# A nanobody against a RelE/StbE family toxin from Spirochaetota

The site on this type II toxin-antitoxin mRNA interferase posed a mixed chemical problem. A helical stretch placed acidic side chains among aromatic and aliphatic ones, so a binder had to cover nonpolar surface while leaving the neighbouring charges access to water or polar partners. All structures and effects on binding described here came from computation, not experiment.

Target sequence: MTVKKYKINIYPSAEKDLLEIKEYFVNKLKTSPNNLFQKFYDSLDLLEFNPTIHSLVKDTYLNQLGYRMYPIDNFLVFYVIVNDEIQIHRFLYGKRDYLLIL

Starting nanobody: QVQLQESGGGLVQAGGSLRLSCAASGYSISNLVVGWYRQAPGKEREFVAAITVSGSTLYADSVKGRFTISRDNAKNTVYLQMNSLKPEDTAVYYCAAKEPFRGDVTYWGQGTQVTVSS

In silico complex, binder last:
């Protein structure tokens, strides 16, 4: 049996978000982000089993762009599905106004 | 070469329970992300549950609170405990797996039939 194959693509914008989170944890909080990042990478593995499990974002503009989001701790992952690619666009602290940043 | 074999299916009355097993051979289950799909006659295959190497889990909304996925690395096996079964849970259940991070979902079992009668 063959399942439609999805490829995870972590966009440069999301990689930059990860670096900013690491800097915040290490420099401001004086703690490791490793547990948070493990949850993030686990969530990507789970997405490949069911990419549409999370609803489209309700904001009209982001919805039309195809954005989906889900939480990990106090952070939000934003992604889109384009053809056979799961594109991870952002990983943002959940109290930020993501409508201004996306 | 990873080989997956499902077992534990059968006939059960509504409200009953079954535990499905997905035994791996040729590879250690401890290095795989493992999940279950199901397919009823005339329907598209649907996701049921998955568990990562670290133990994080994901469930379809239709099974949350009733089904539990777990792994036993010593037995090289992943389990799907199915409680409070309903006729709509009737399907062939397939075990599937991928290598973490960059792997695709490419390893599949042959399926085990679950039939829930009223």

Numbering runs sequentially along each chain and follows no antibody scheme. In the starting model, the binder's Val33, Tyr37, Phe47, Ala50, Lys98 and Val105 surrounded target Phe49. CDR2 met target Asp42 and Leu46, CDR3 met target Tyr41, Asp45 and Glu48, and framework residues covered the target's N-terminus. All mutations were in the binder, and each variant was built on and compared with the baseline, the best design up to that point.

## Phe101Tyr, Thr106Ser

Flag on tyrosine in place of Phe101 and serine in place of Thr106: possible affinity gain, as modelled. The new CDR3 ring still lay against target Tyr41 and kept the backbone hydrogen bond to target Asp45, but lost contact with target Ile10. Position 106 only grazed target Lys5 in either form. The contacts offered no clear explanation, and the pair became the baseline.

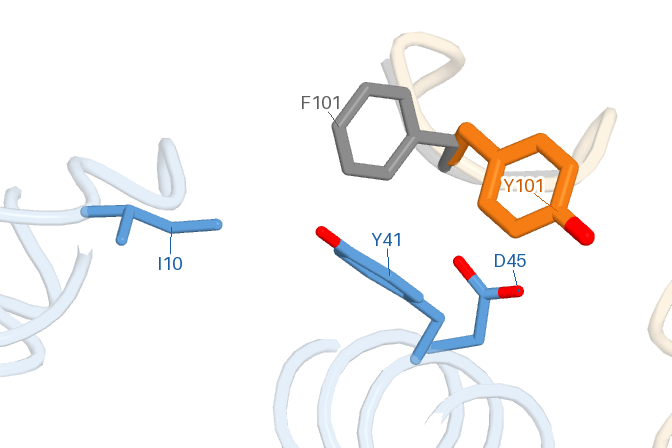
Tyrosine in place of Phe101 near target Ile10, Tyr41 and Asp45, with the old side chain gray, the new one orange and target residues blue. Here and below, any dashes link polar atoms that lie close in one sampled model; the text goes by what most predictions agree on, which may be fewer bonds.

## Gly35Phe, Ala96Ile, Lys98Tyr, Tyr101Lys

Phenylalanine in place of Gly35, isoleucine in place of Ala96, tyrosine in place of Lys98 and lysine in place of Tyr101 were likely a major setback, with no reliable complex predicted. The binder gave up Lys98's salt bridges to target Asp45 and Glu48, as well as its ring against target Tyr41. Added bulk at 35 and 96 may also have crowded target Phe49.

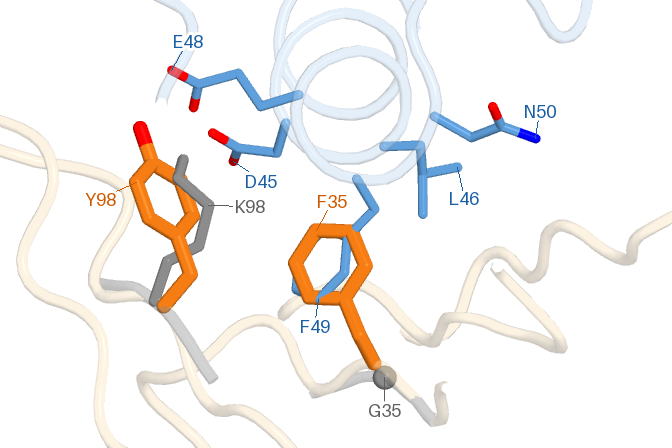
Tyrosine in place of Lys98 and phenylalanine in place of Gly35, overlaid on the baseline pose near target Asp45, Glu48 and Phe49.

## Thr52Ser

Under serine in place of Thr52, predicted affinity went up. This CDR2 position stayed against target Asp42 and Leu46, while binder Ser56 lost its hydrogen bond to Asp42. The contacts did not account for the gain, though shedding a methyl group may have eased a tight fit against the helix. Ser52 was carried forward.

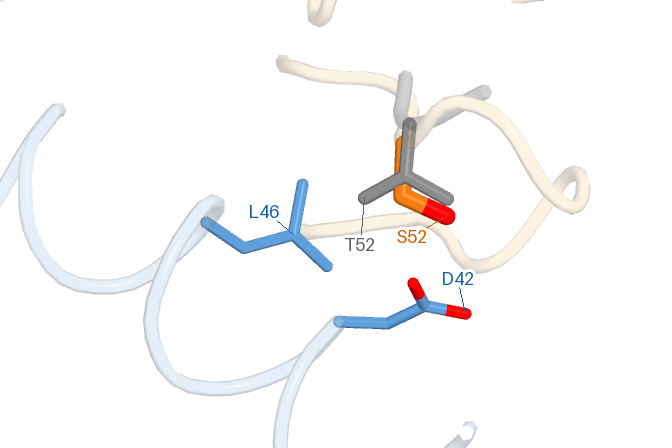
Serine in place of Thr52 beside target Asp42 and Leu46.

## Ser52Ile, Pro100Tyr

Flag on isoleucine in place of Ser52 and tyrosine in place of Pro100: a large predicted affinity loss, with no dependable binding mode. Isoleucine put a branched hydrocarbon where a small hydroxyl side chain had met target Asp42. Pro100 had only skimmed target Asp45, but may have shaped CDR3. Either mutation could have been responsible.

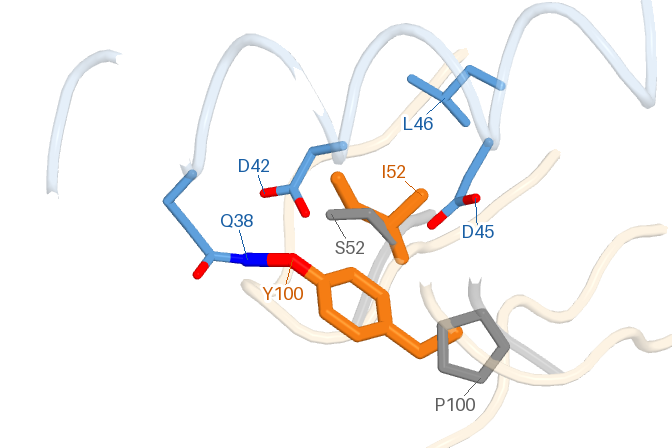
Isoleucine in place of Ser52 and tyrosine in place of Pro100 near target Asp42, Asp45 and Leu46.

## Val34Leu, Ser54Asp, Tyr101Asp, Gly103Ser

Leucine in place of Val34, aspartate in place of both Ser54 and Tyr101, and serine in place of Gly103 were likely a severe setback, and the model could not place the binder with confidence. Ser54 and Tyr101 had hydrogen-bonded to target Asp42 and Asp45, respectively, so repulsion between carboxylates was a plausible cause. The other two positions had made only marginal contact.

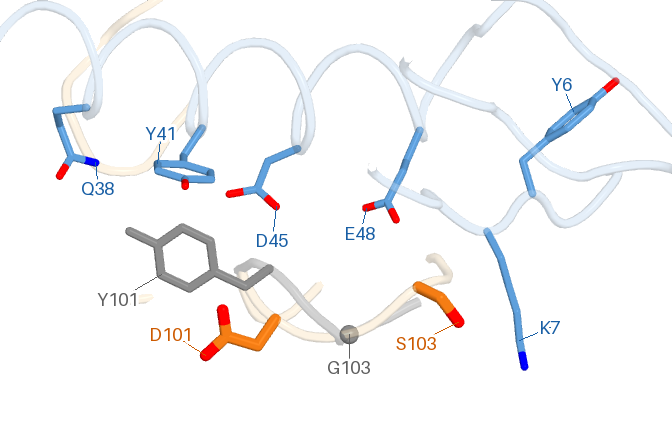
Aspartate in place of Tyr101 and serine in place of Gly103 near target Tyr41, Asp45 and Glu48.

## Gly103Ser

Under serine in place of Gly103 alone, predicted affinity went down. Both residues merely brushed target Glu48. Binder Asp104 traded its proximity to that like charge for a salt bridge with target Lys5, which should have helped. The contacts left the loss unexplained; perhaps CDR3 needed glycine's backbone freedom here.

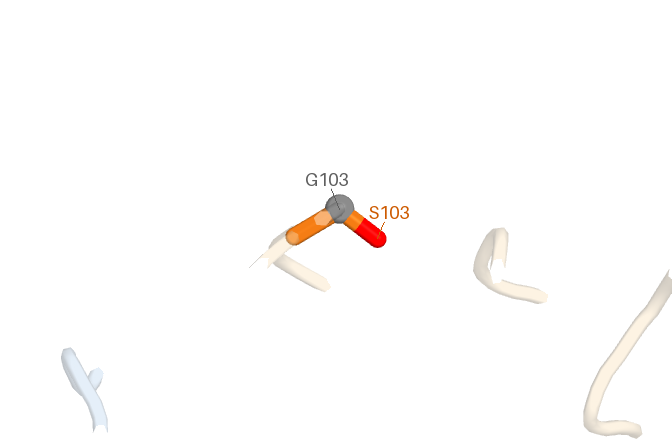
Serine in place of Gly103, with no target residue near enough to draw.

## Ile51Trp, Ser54Asn, Ser56Tyr, Gly103Phe

Flag on tryptophan in place of Ile51, asparagine in place of Ser54, tyrosine in place of Ser56 and phenylalanine in place of Gly103: a steep predicted affinity loss. No credible complex emerged. Aromatic rings arrived at positions that had only skirted target Asp42, Leu46 and Glu48, and the serine bonded to Asp42 was replaced. The extra volume may have distorted CDR2 or CDR3.

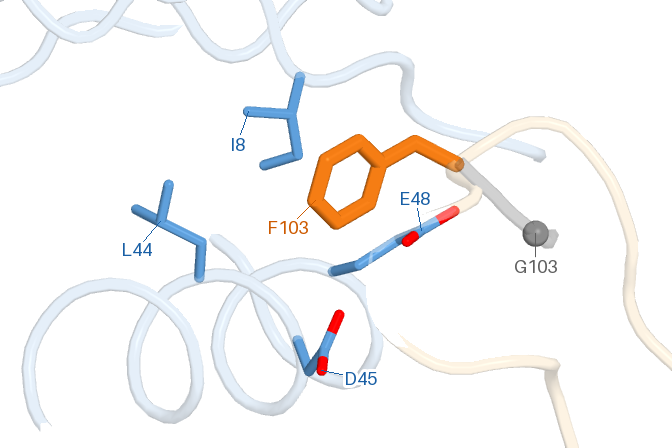
Phenylalanine in place of Gly103 near target Ile8, Leu44, Asp45 and Glu48.

## Ser52Tyr

Tyrosine in place of Ser52 was likely a major setback, leaving the predicted docking unresolved. This single mutation isolated the position. Serine had fitted against target Asp42 and Leu46, and although tyrosine also carries a hydroxyl, its ring probably needed more room than the helix allowed.

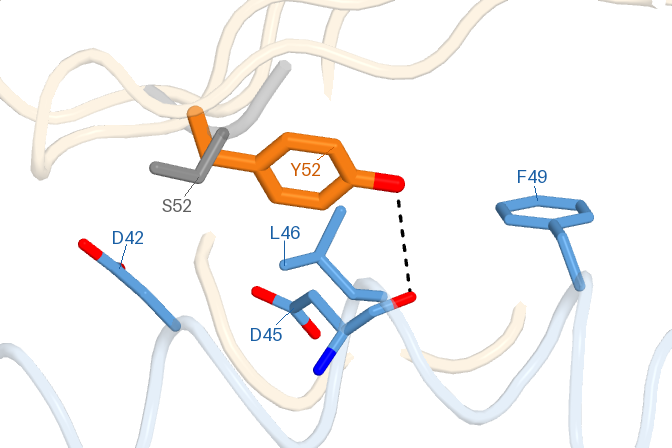
Tyrosine in place of Ser52 near target Asp42, Asp45, Leu46 and Phe49.

## Ser106Asp

Under aspartate in place of Ser106, predicted affinity held steady. A glancing contact with target Lys5 became a salt bridge. Charge pairs at the edge of an interface often barely repay the cost of displacing water, which may have applied here. The baseline kept serine.

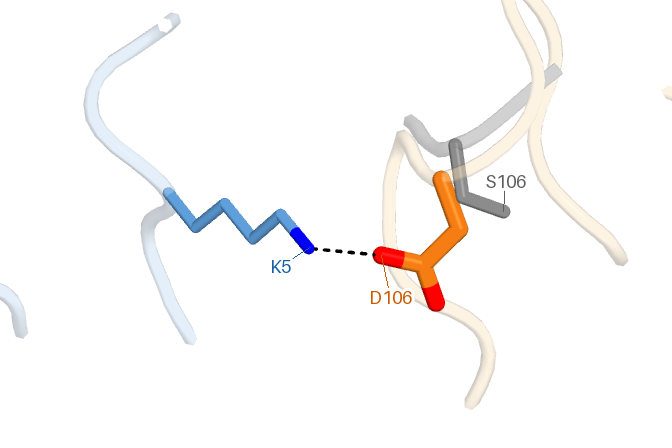
Aspartate in place of Ser106 beside target Lys5.

## Gly35Ala, Ser56Met, Leu58Ile, Val105Leu

Flag on alanine in place of Gly35, methionine in place of Ser56, isoleucine in place of Leu58 and leucine in place of Val105: possible affinity loss, as modelled. Ala35 joined Leu105 against target Phe49, Met56 spread over target Lys39, Asp42 and Ser43, and binder Ser54 gained a backbone hydrogen bond with Asp42.

However, Ile58 retained only target Leu46, and both it and binder Phe47 lost target Ile53. Binder Tyr37 lost its hydrogen bond to the backbone of target Phe49, and binder Lys98 stopped packing against target Glu48. The new contacts apparently did not compensate.

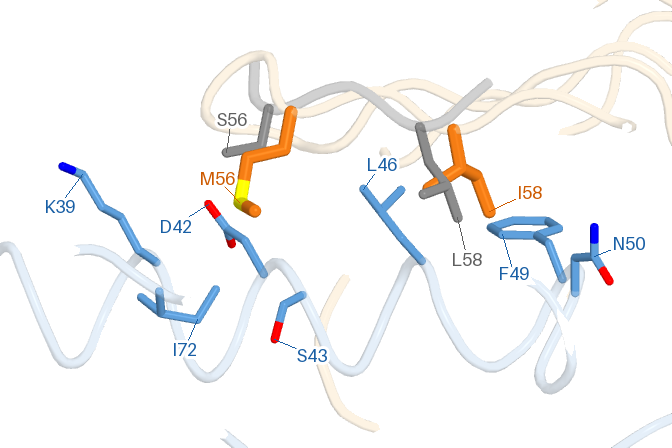
Isoleucine in place of Leu58 and methionine in place of Ser56 near target Lys39, Asp42, Ser43 and Leu46.

## Ser52Lys

Lysine in place of Ser52 was likely a severe setback, and the prediction yielded no trustworthy arrangement of the chains. A positive charge might have complemented target Asp42, but the serine had also been pressed against target Leu46. As with tyrosine, size seemed to override chemistry.

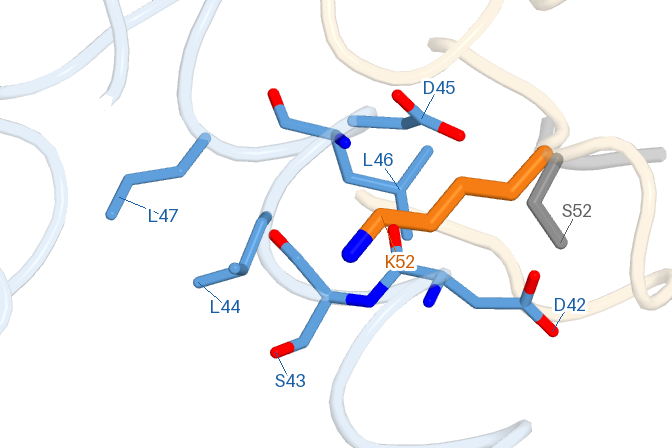
Lysine in place of Ser52, overlaid on the baseline pose near target Asp42, Asp45 and Leu46.

## Pro100Lys

Under lysine in place of Pro100, predicted affinity was essentially unchanged. Like proline, lysine only grazed target Asp45, and it formed no salt bridge. The loop apparently did not depend on proline, but nearness to an acid was not enough to make a positive charge useful. Pro100 stayed.

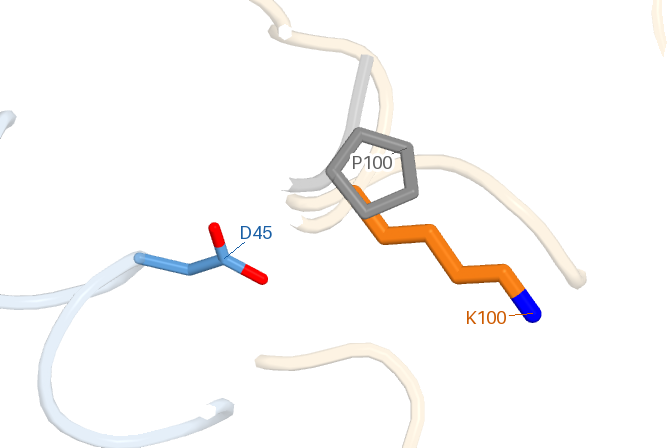
Lysine in place of Pro100 near target Asp45.

## Ser54Lys

Flag on lysine in place of Ser54: possible affinity loss, according to the model. Serine's hydrogen bond to target Asp42 gave way to simple packing, without a salt bridge. The long side chain probably could not position its charge to replace that short-range bond.

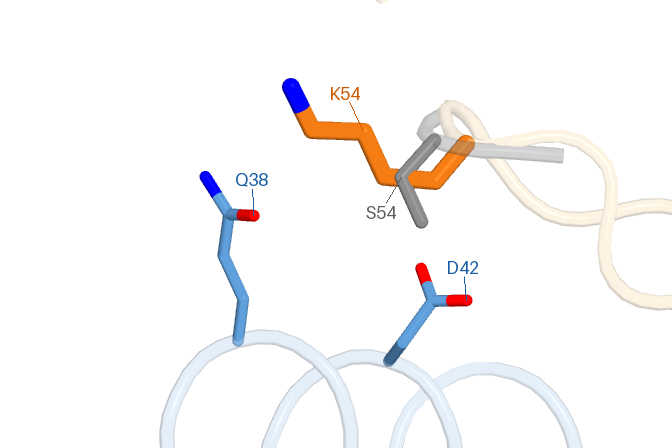
Lysine in place of Ser54 near target Gln38 and Asp42.

## Val33Tyr, Gly35Met

Tyrosine in place of Val33 and methionine in place of Gly35 were likely a major setback, with no convincing complex modelled. Val33 had rested on target Asp45 and Phe49, and Gly35 lay just at the edge of that ring. Enlarging both CDR1 residues probably filled space that Phe49 needed.

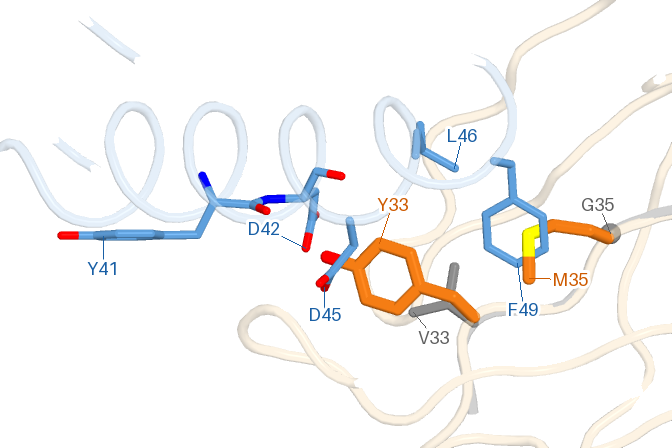
Tyrosine in place of Val33 and methionine in place of Gly35, overlaid on the baseline pose near target Asp45, Leu46 and Phe49.

## Val34Ile, Ala96Gly

Under isoleucine in place of Val34 and glycine in place of Ala96, predicted affinity fell. Both positions remained marginal to target Phe49. Binder Asp104 again left target Glu48 for a salt bridge with target Lys5, and again no gain followed. The interface did not explain the result, which may have reflected the nanobody's internal packing.

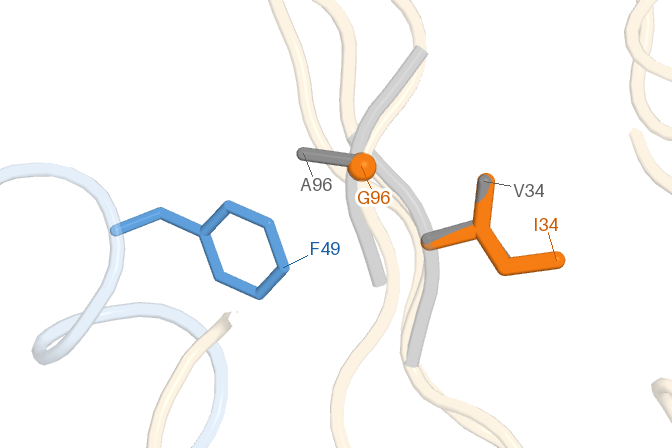
Isoleucine in place of Val34 and glycine in place of Ala96 near target Phe49.

## Ala50Ile, Leu58Asp, Pro100Tyr, Tyr101His

Flag on isoleucine in place of Ala50, aspartate in place of Leu58, tyrosine in place of Pro100 and histidine in place of Tyr101: a large predicted affinity loss, with the binder's placement uncertain. Ala50 had touched target Phe49, so isoleucine may have crowded it. Aspartate brought a charge to the nonpolar patch of target Leu46 and Ile53, and the ring against target Tyr41 changed too. No single cause could be assigned.

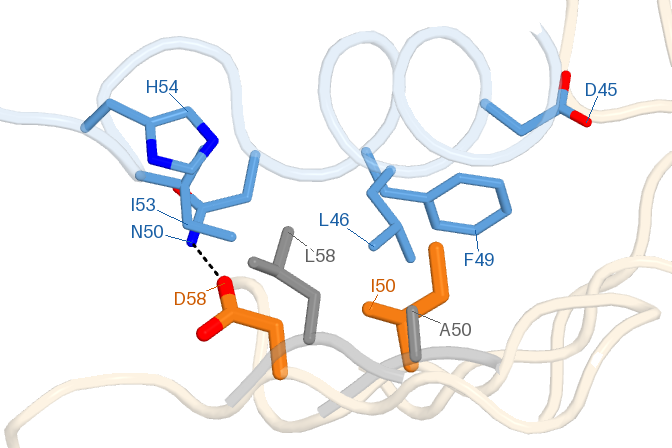
Isoleucine in place of Ala50 and aspartate in place of Leu58 near target Leu46, Phe49 and Ile53.

## Val33Ala, Ser54Gly, Leu58Trp, Val105Ile

Alanine in place of Val33, glycine in place of Ser54, tryptophan in place of Leu58 and isoleucine in place of Val105 were likely an improvement in the model. Where leucine had reached only target Leu46 and Ile53, the broad indole also covered target Ser43, Leu47, His54 and Tyr70. Gly54 bonded to target Asp42 through its backbone, and binder Ser52 gained a hydrogen bond to the same acid.

Ala33 and Ile105 both stayed on target Phe49, although Ala33 no longer met target Asp45 and binder Lys98 lost its packing against target Glu48. Tryptophan made the most visible difference, but it was never tested alone. All four mutations entered the baseline.

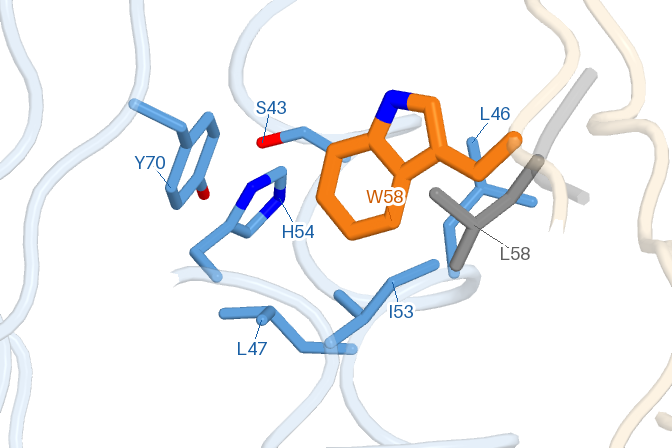
Tryptophan in place of Leu58 among target Ser43, Leu46, Leu47, Ile53, His54 and Tyr70.

## Ser106Thr

Under threonine in place of Ser106, predicted affinity held steady, and serine was retained. Neither residue made persistent contact with the target in this background. This reversion suggested that Tyr101 had supplied the first variant's gain, although the baseline had changed since then.

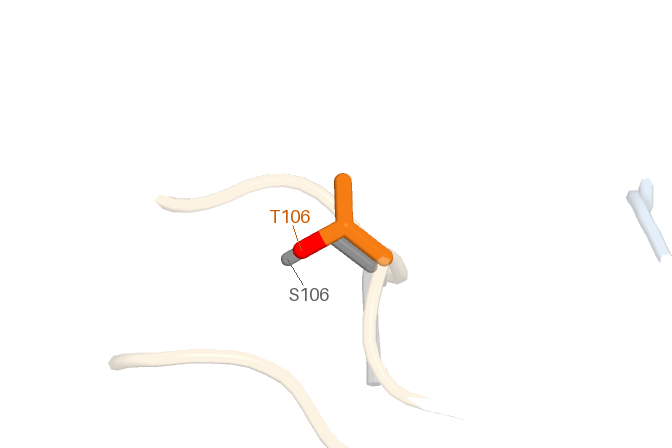
Threonine in place of Ser106, with no target residue near enough to draw.

## The final design

The best design carried Ala33, Ser52, Gly54, Trp58, Tyr101, Ile105 and Ser106. It was predicted to bind far better than the starting nanobody, through a confidently modelled interface.

Final sequence: QVQLQESGGGLVQAGGSLRLSCAASGYSISNLAVGWYRQAPGKEREFVAAISVGGSTWYADSVKGRFTISRDNAKNTVYLQMNSLKPEDTAVYYCAAKEPYRGDISYWGQGTQVTVSS

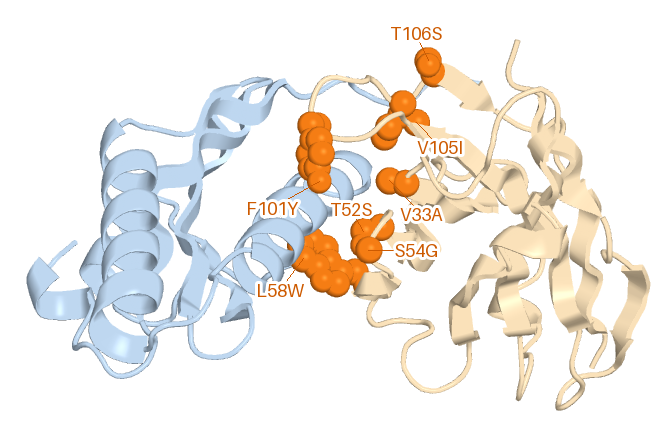
The final complex, with the target pale blue, the binder pale orange and side chains that differ from the start as orange spheres.

## What the predictions favored at this site

The predictions favored a roomy nonpolar pocket for target Phe49, lined by the binder's small Ala33 and Ala50 together with Tyr37, Phe47 and Ile105. The best design also laid a broad aromatic at binder position 58 over the patch around target Leu46 and Ile53, and kept tyrosine at 101 against target Tyr41. Framework residues Arg45, Tyr94 and Trp108 covered the target's N-terminus; like Tyr37 and Phe47, they were never varied.

Target Asp42 was best served by compact hydrogen-bonding partners, namely binder Ser52 and the backbone of Gly54. Binder Lys98 paired with target Asp45 and Glu48, though its contribution was not isolated.

The predictions argued most clearly against large side chains at binder position 52, and also against lysine at 54 and serine in place of Gly103. Bulk around target Phe49 and new acids at binder positions 54, 58 or 101 fared badly, but only combinations tested them. Extra charges at binder positions 100 and 106 brought no predicted benefit, even when a salt bridge formed.